Designing a minibinder for a beetle ubiquitin transferase

An exposed stretch of beta strand poses a problem of chemical exchange. Its backbone groups and charged side chains are well served by water, so a binder that covers them must supply new polar partners while also fitting the greasy side chains nearby. Our site, on a RING-type E3 ubiquitin transferase from Dendroctonus ponderosae, combines such strands with loops and helices. The binder has 63 residues. Every structure and binding effect described here is computed, and none has been measured.

The target sequence is MASFKLQTMSCPLASRELFQSPICRWTGTSQMVNGHLQEHTDLVLEPLQFEWPEIGQNKVFFSKVDHHIVTVAIKYQRENKFLCHASINDTELETLFYKYELELTTDYKLSSIIFRGLRLQSLPNMSHDFNTPTNRLQVDIQHLPEMIRKSKKIIAIVRIVRMNGCPP

The starting binder is SINVDEERILNGIDFEIGDKVYIEVFEEDGKLIIRIYPLLETEDGEVPDPDVLIEIIIELPPQ

Predicted starting complex, target first:
């Protein structure tokens, strides 16, 4: 039930933790943010597809999953580290009942690796940094299946799982 | 706080020597499936953690 109050928030593309200069200057209410995110049409992807990012480059994508828009932030660090975190437009309390899964595969889909039980953040309260371990996925790319590790084009599929059968 | 079990899983499949996991390996629909569960300490012993799973799926070549 919506005690979800009108919050003023910024687009994730305005994050200074992720970008040296703001890519987007949008502000609005939490009720309007999903509509705004869909205006970044080149970033709304299903499934999410990317090339391994340049070292030090951060990217943000938006994935439609059921009736949610998942904001996915990824980073490629030195030493072949891939970092990922995700958020949805819901309260901090409600996000505790959700986990996300991240599947990485390639165009040929001959191998996949699926990470389950990943914690979602609440988009209005999202921490934009990658340094909080409980809010991020960190993968050493050297440990990925070779077909994924050496591919230029990665397909990422994001799914949301409700924990303990809690009703909406 | 830091979730040590999530850190080990999120760093890939590189578990420390001495860490305990439960591993399932099976074939289904032409695919090799490997599931890795961390073990939880309970009053009744160690049990697999159903909420934390790494799954590797490999398509098997046609015979």
């Amino acid at each position: 039930m919506a005690s979800f109050k009108l919050q003023t928030m910024s687009c994730p593309l305005a994050s200074r933790e992720l970008f040296q200069s703001p890519i987007c200057r949008w502000t609005g209410t939490s009720q309007m943010v999903n509509g705004h995110l869909q205006e970044h049409t080149d970033l709304v992807l299903e499934p999410l597809q990317f090339e391994w990012p340049e070292i030090g480059q951060n990217k943000v994508f938006f994935s439609k999953v059921d009736h949610h828009i998942v904001t996915v932030a990824i980073k490629y660090q030195r030493e072949n580290k891939f970092l990922c975190h995700a958020s949805i437009n819901d309260t901090e309390l409600e996000t505790l009942f959700y986990k996300y899964e991240l599947e990485l595969t390639t165009d040929y889909k001959l191998s996949s690796i699926i990470f389950r039980g990943l914690r979602l953040q609440s988009l209005p309260n999202m921490s934009h940094d990658f340094n909080t371990p409980t809010n991020r996925l960190q993968v050493d790319i050297q440990h990925l299946p070779e077909m994924i590790r050496k591919s230029k084009k990665i397909i990422a599929i994001v799914r949301i799982v409700r924990m303990n059968g809690c009703p909406p | 706080s830091i979730n040590v079990d999530e850190e080990r899983i999120l760093n890939g499949i590189d578990f420390e020597i001495g860490d305990k996991v439960y591993i399932e390996v099976f074939e289904e629909d032409g695919k090799l499936i490997i599931r890795i569960y961390p073990l939880l300490e309970t009053e009744d012993g160690e049990v697999p953690d159903p909420d934390v799973l790494i799954e590797i799926i490999i398509e098997l070549p046609p015979q």

At the start, the binder's fourth strand runs alongside the target. Its Leu53, Glu55, Ile57 and Glu59 form backbone hydrogen bonds with the target's Arg116, Ile114, Ser112 and Leu110, respectively, while its Ile54 and Ile56 rest on the target's Ile113. Each step makes one mutation in the reference, meaning the best design so far.

We begin with glutamate 55 to histidine. The glutamate pairs through its backbone with the target's Ile114 and forms a salt bridge with Arg116. All told, the variant is predicted to bind more weakly. It yields no reliable structure of the complex, but histidine is mostly neutral, so loss of the charge pair is a reasonable explanation.

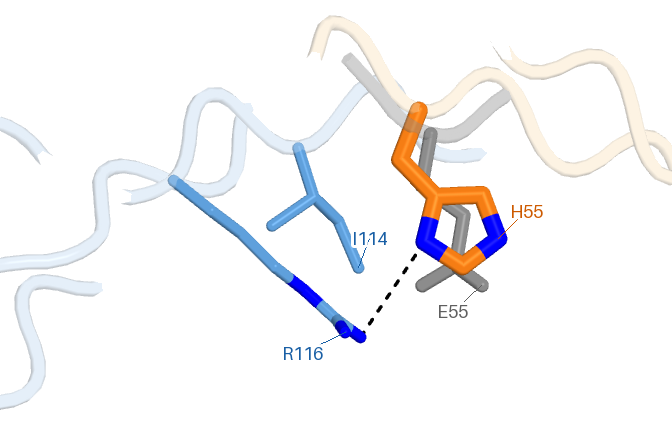
Glutamate 55 to histidine beside the target's Ile114 and Arg116, with the old side chain gray, the new one orange and target residues blue. Dashes in these pictures mark polar contacts in a single prediction; only those that persist from model to model count as bonds in the text.

The next step is glutamate 7 to isoleucine, in the binder's first helix, where the glutamate grazes the target's Pro133, Arg136 and Gln138. The mutation seems inconsequential for predicted binding. The binder shifts, and the isoleucine finds no lasting partner. Such glancing contacts probably contribute little.

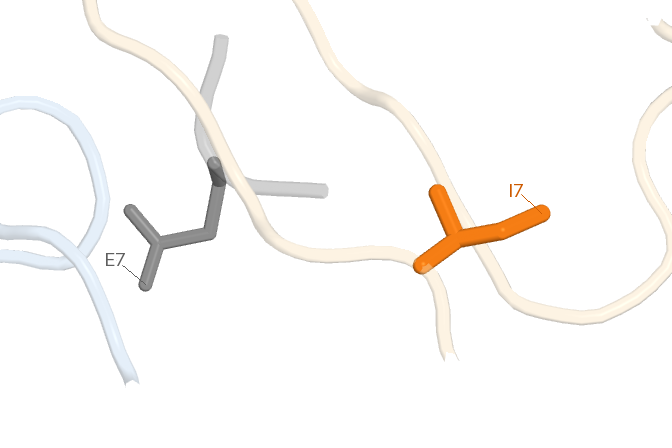
Glutamate 7 to isoleucine, with the old binder overlaid on the new pose and no target residue within drawing range.

Now take serine 1 to glutamine, at the binder's amino terminus, which brushes the target's Thr134. After this mutation, the binder is expected to bind as before. The pose moves and the longer side chain makes no regular contact, as might be expected of a mobile chain end.

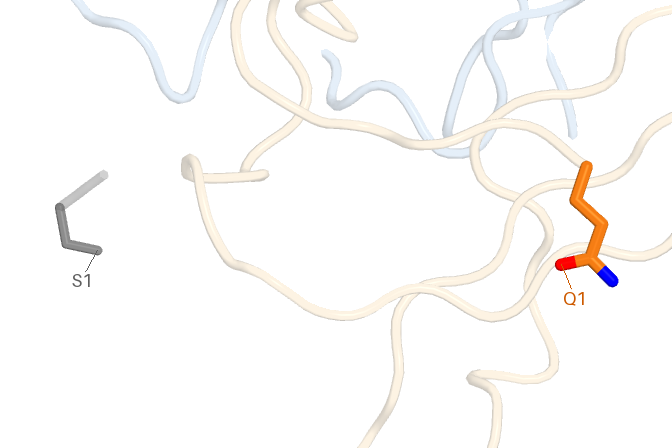
Serine 1 to glutamine, with the old binder overlaid on the new pose and no target residue nearby.

With glutamate 55 to tyrosine, we return to the residue that pairs with the target's Ile114 and offsets the charge of Arg116. Once tyrosine is introduced, the design becomes a weaker binder in the prediction. Its placement on the target is uncertain. An aromatic ring can stack against arginine, but here that apparently does not replace a carboxylate.

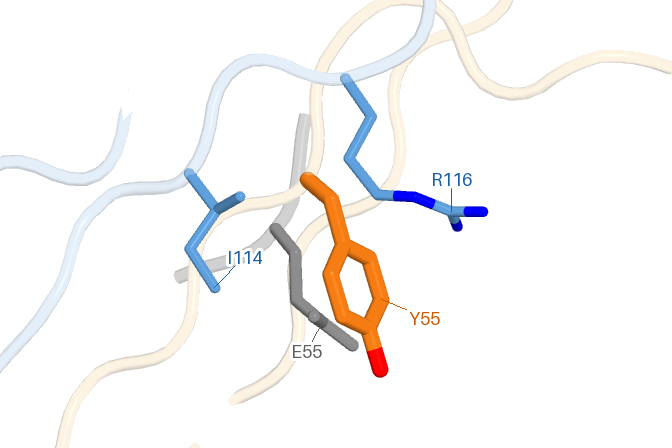
Glutamate 55 to tyrosine, with the target's Ile114 and Arg116.

Glutamate 7 to methionine puts a flexible, nonpolar chain at the helix position that skims the target's Pro133, Arg136 and Gln138. In this binder, the mutation has no appreciable effect on computed binding. The pose changes and the methionine does not engage the target, suggesting that no hydrophobic pocket lies within easy reach.

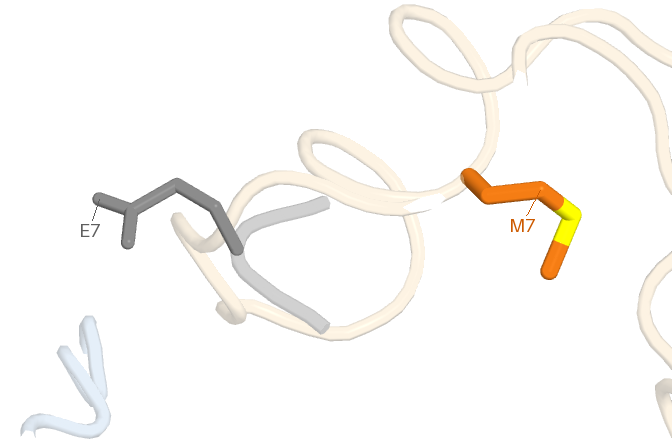
Methionine replacing glutamate 7, with the old binder superimposed on the new pose and no target residue close enough to show.

Valine 21 to isoleucine adds a methylene group in the binder's first strand, where the valine has no consistent contact with the target. The isoleucine form is predicted to perform on a par with the reference. It too stays clear of the target. The binder repositions so that its Arg8 lies against the target's His143 and hydrogen-bonds to it through the backbone, but extra contacts need not mean a better design.

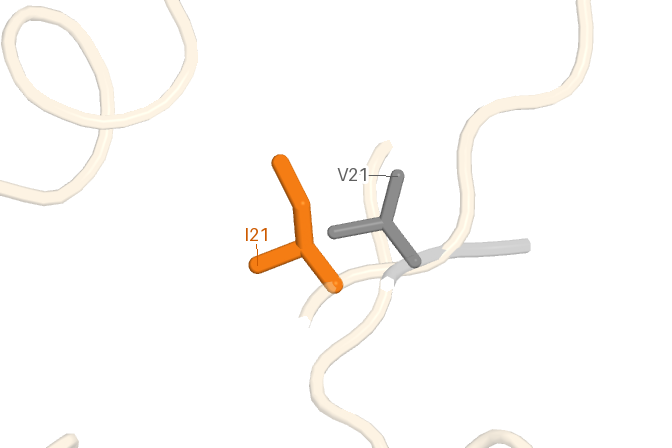
Valine 21 to isoleucine, with no target residue in range.

Glutamate 55 to alanine trims the salt-bridge partner of the target's Arg116 to a methyl group, leaving the backbone atoms that pair with Ile114. Overall, this variant is predicted to bind more weakly, and it cannot be placed with confidence. Since a small side chain fares as poorly as two rings, crowding is an unlikely common cause. All three replacements lack the negative charge.

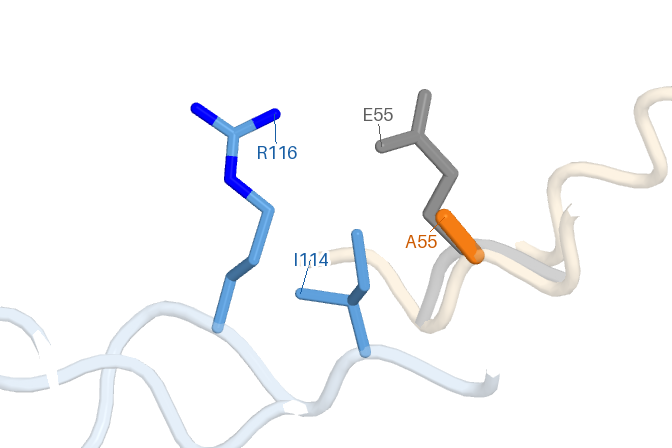
Glutamate 55 to alanine, near the target's Ile114 and Arg116.

Next comes leucine 10 to isoleucine, in the first helix, where the leucine lightly touches the target's Leu137 and Gln138. Placed in the reference, this mutation appears immaterial to modelled binding. The pose adjusts and the light contacts fade, so the exact branching here probably matters little.

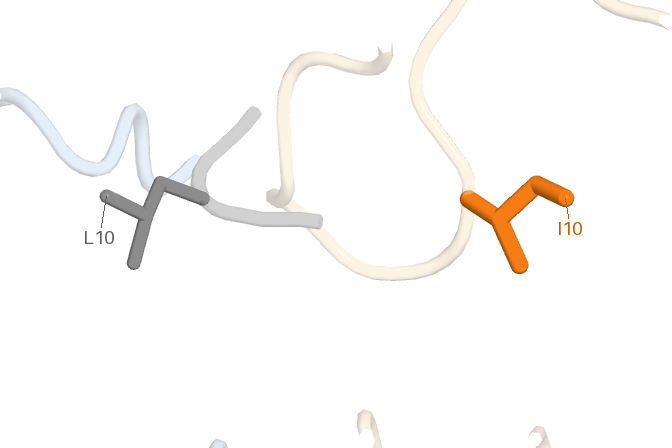
Leucine 10 to isoleucine, with the old binder laid over the new pose and no target residue near enough to draw.

Glutamate 7 to histidine tries a polar ring at the fringe of the target's Pro133, Arg136 and Gln138. After the mutation, predicted binding is about what it was. No dependable pose emerges, so the histidine's contacts are unknown. Still, three replacements with similar outcomes suggest a tolerant position. The starting design remains the reference.

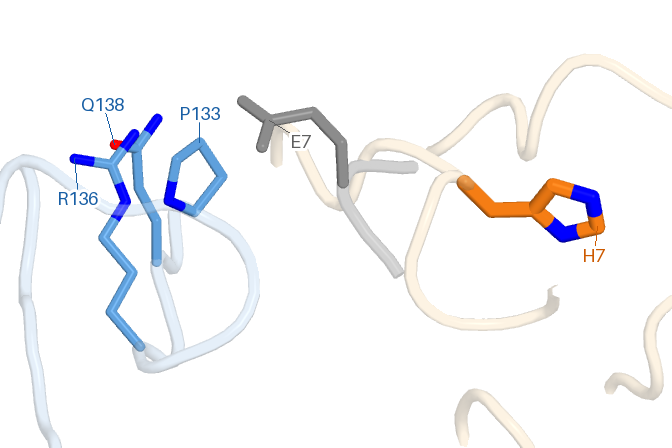
Glutamate 7 to histidine, with the variant overlaid on the earlier pose beside the target's Pro133, Arg136 and Gln138.

Consider isoleucine 57 to alanine, in the fourth strand. The isoleucine meets the target through backbone hydrogen bonding with Ser112. Once alanine is in place, the design is computed to be a weaker binder, with no well-defined pose. The contacts do not explain this, because alanine has the same backbone. Beta-branched residues favor strands, however, so the isoleucine may help keep this segment in shape for pairing.

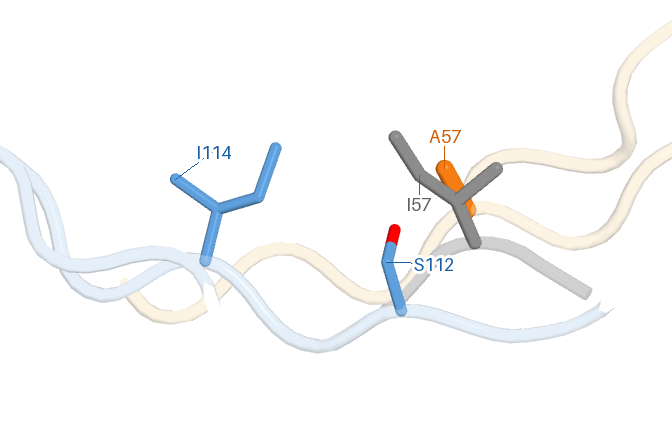
Isoleucine 57 to alanine, with the target's Ser112 and Ile114.

Phenylalanine 15 to tyrosine adds a hydroxyl in the loop after the first helix, where the phenylalanine has no persistent target contact. When introduced, the mutation improves predicted binding, and this variant becomes the reference. In a shifted pose, Tyr15 hydrogen-bonds to the backbone of the target's Gly117 and Arg119 and nestles against Leu118, Arg136 and Leu137. The hydroxyl plausibly anchors the ring at a spot that offers both nonpolar surface and polar backbone groups.

Elsewhere, the binder's Arg8 now bonds to the backbone of the target's Gln142 and leans on His143, though it also approaches the like charge of Arg149.

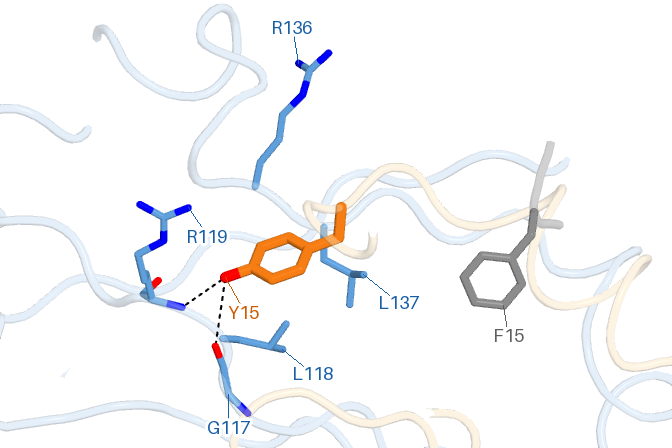
Phenylalanine 15 to tyrosine, with the old binder overlaid on the new pose among the target's Gly117, Leu118, Arg119, Arg136 and Leu137.

Working from the Tyr15 design, we try isoleucine 56 to asparagine. This strand residue packs against the target's Ile113. The asparagine form is predicted to perform far worse than the reference, and no trustworthy pose is found. The likely reason is that an amide must give up water to sit against hydrocarbon and receives no hydrogen bonds in return. Asparagine is also a poor strand former.

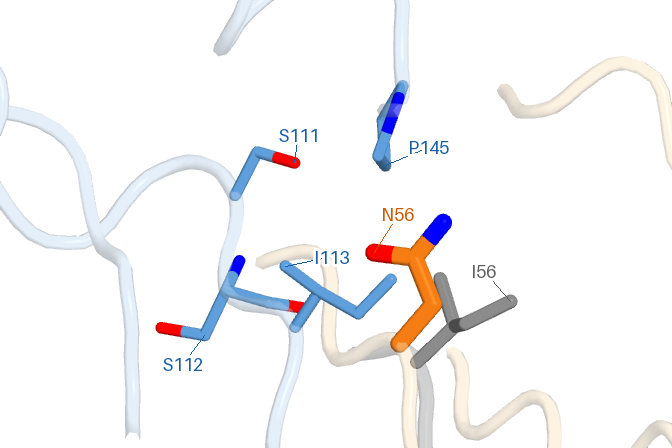
Isoleucine 56 to asparagine, with the target's Ser111, Ser112, Ile113 and Pro145.

Isoleucine 13 to aspartate alters a loop residue that rests on the target's Phe115. On the whole, this variant is expected to bind much more weakly. Its position on the target is unresolved, but the chemistry suggests a cause: burying a carboxylate against a phenyl ring is costly, and it removes a hydrophobic contact as well.

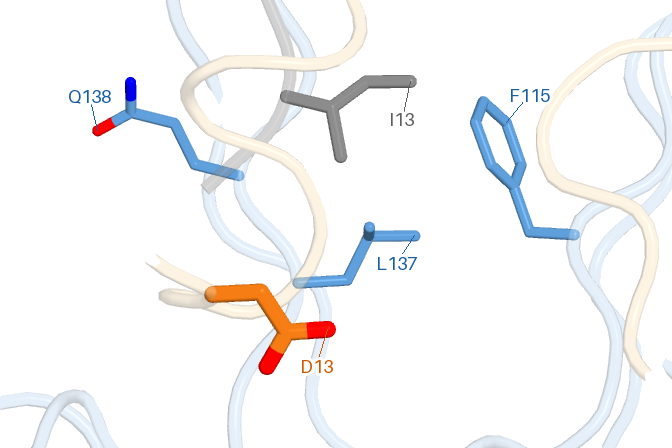
Isoleucine 13 to aspartate, with the variant overlaid on the earlier pose by the target's Phe115, Leu137 and Gln138.

In the same loop, glutamate 16 to leucine replaces a residue that forms a salt bridge with the target's Arg119. The mutation seems to make no real difference to predicted binding, and it is not kept. The leucine only grazes the target's Thr134. Salt bridges evidently differ in value, and this one may be exposed enough that water substitutes for it readily.

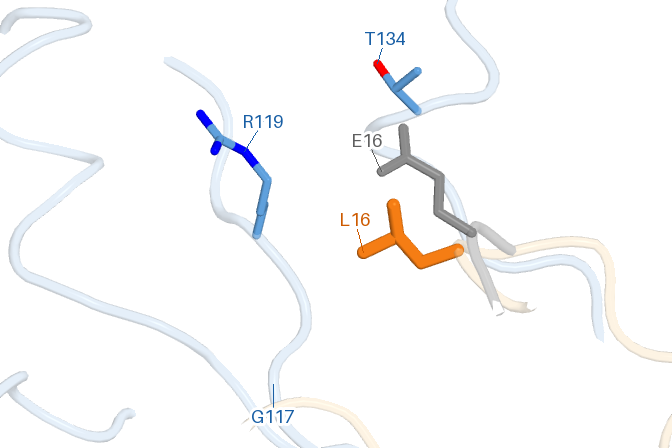
Glutamate 16 to leucine, with the target's Gly117, Arg119 and Thr134.

Leucine 53 to histidine changes a strand residue that both packs against the target's Arg116 and pairs with its backbone. After this mutation, the binder is predicted to bind more loosely. Histidine keeps both interactions, so the local contacts do not account for the result. Farther away, the binder's Ile57 gains a backbone hydrogen bond to the target's Ser111, but its Arg8 moves away from Gln142 and Arg149, and its Ile9 leaves Pro145. A poorer seating of the helix may be responsible.

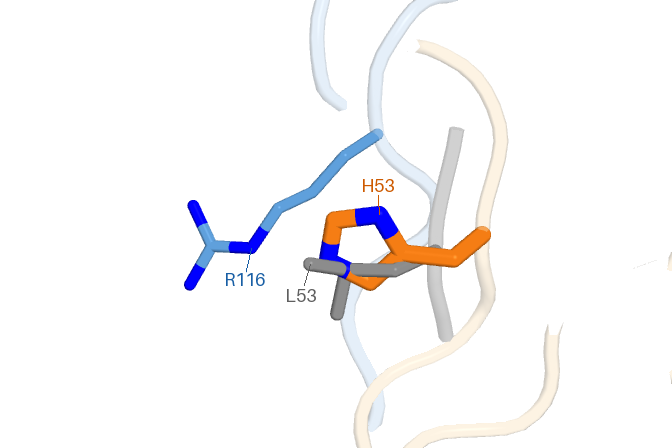
Leucine 53 to histidine, beside the target's Arg116.

Isoleucine 9 to threonine concerns that helix directly, since the isoleucine lies against the target's Pro145. With threonine introduced, the design becomes a far weaker binder in the calculation, and its pose is in doubt. Threonine keeps the beta branch but is smaller and polar, so it presumably covers the proline ring poorly. It is also less at home in a helix.

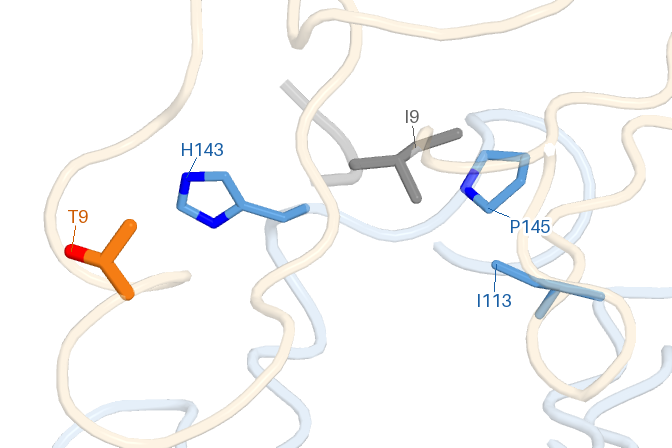
Isoleucine 9 to threonine, with the variant overlaid on the earlier pose near the target's Ile113, His143 and Pro145.

Glutamate 6 to phenylalanine changes a residue of the first helix that makes no sustained contact with the target. Introduced into the reference, it greatly improves predicted binding and is carried forward. The phenylalanine has no regular target contact either, yet the binder moves and its fourth strand slides along the target by two residues. The binder's Glu55 takes over from Leu53 in backbone pairing with the target's Arg116, its Ile54 moves from Ile113 to Leu118, and its Ile56 gains Phe115. This alignment may match the hydrophobic side chains better. How Phe6 promotes it is unclear, though an effect on the binder's own packing is possible.

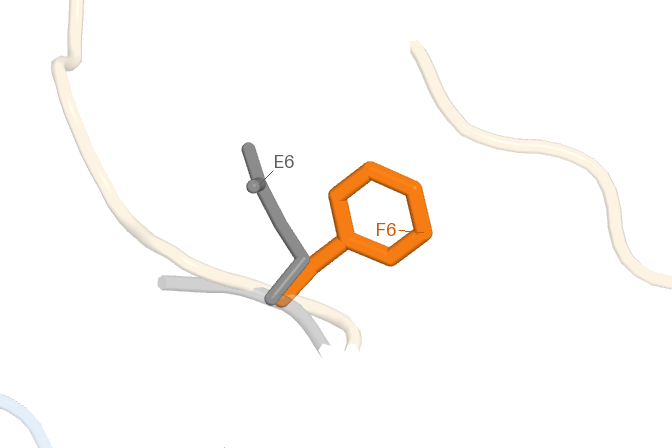
Glutamate 6 to phenylalanine, with no target residue close enough to appear.

The best design thus carries phenylalanine 15 to tyrosine and glutamate 6 to phenylalanine. It is predicted to bind far better than the start, with a confidently modelled interface.

Its sequence is SINVDFERILNGIDYEIGDKVYIEVFEEDGKLIIRIYPLLETEDGEVPDPDVLIEIIIELPPQ

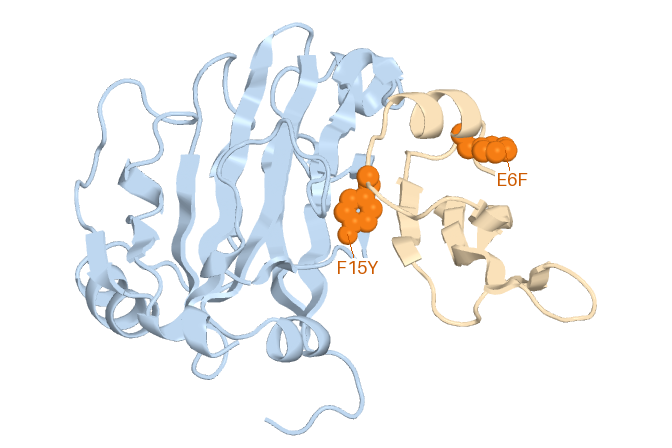
The final complex, with the target pale blue, the binder pale orange and the side chains that differ from the start as orange spheres.

For this target, the predictions favor a paired strand supported by hydrophobic packing. In the final alignment, the binder's Glu55, Ile57 and Glu59 pair with the backbone of the target's Arg116, Ile114 and Ser112. Position 55 favors a negative charge to meet Arg116, and position 57 prefers isoleucine to alanine. The binder's Ile9, Ile13 and Ile56 cover the target's Pro145, Phe115 and Ile113, and these positions call for substantial nonpolar side chains. Its Ile54, Ile58, Leu60 and Pro61 extend the packing, while Gly12 and Asp14 pair with the target's Asp140 and Gln138, although none of these six is tested by mutation.

The predictions also favor tyrosine at binder position 15, where it can both pack and reach the target's backbone, and phenylalanine at position 6, apparently for an indirect effect. Positions 1, 7, 10, 16 and 21 tolerate the replacements tried. What the predictions disfavor is losing the charge at 55, shrinking 57 to alanine, placing histidine at 53 and, above all, putting polar or charged side chains at 9, 13 or 56.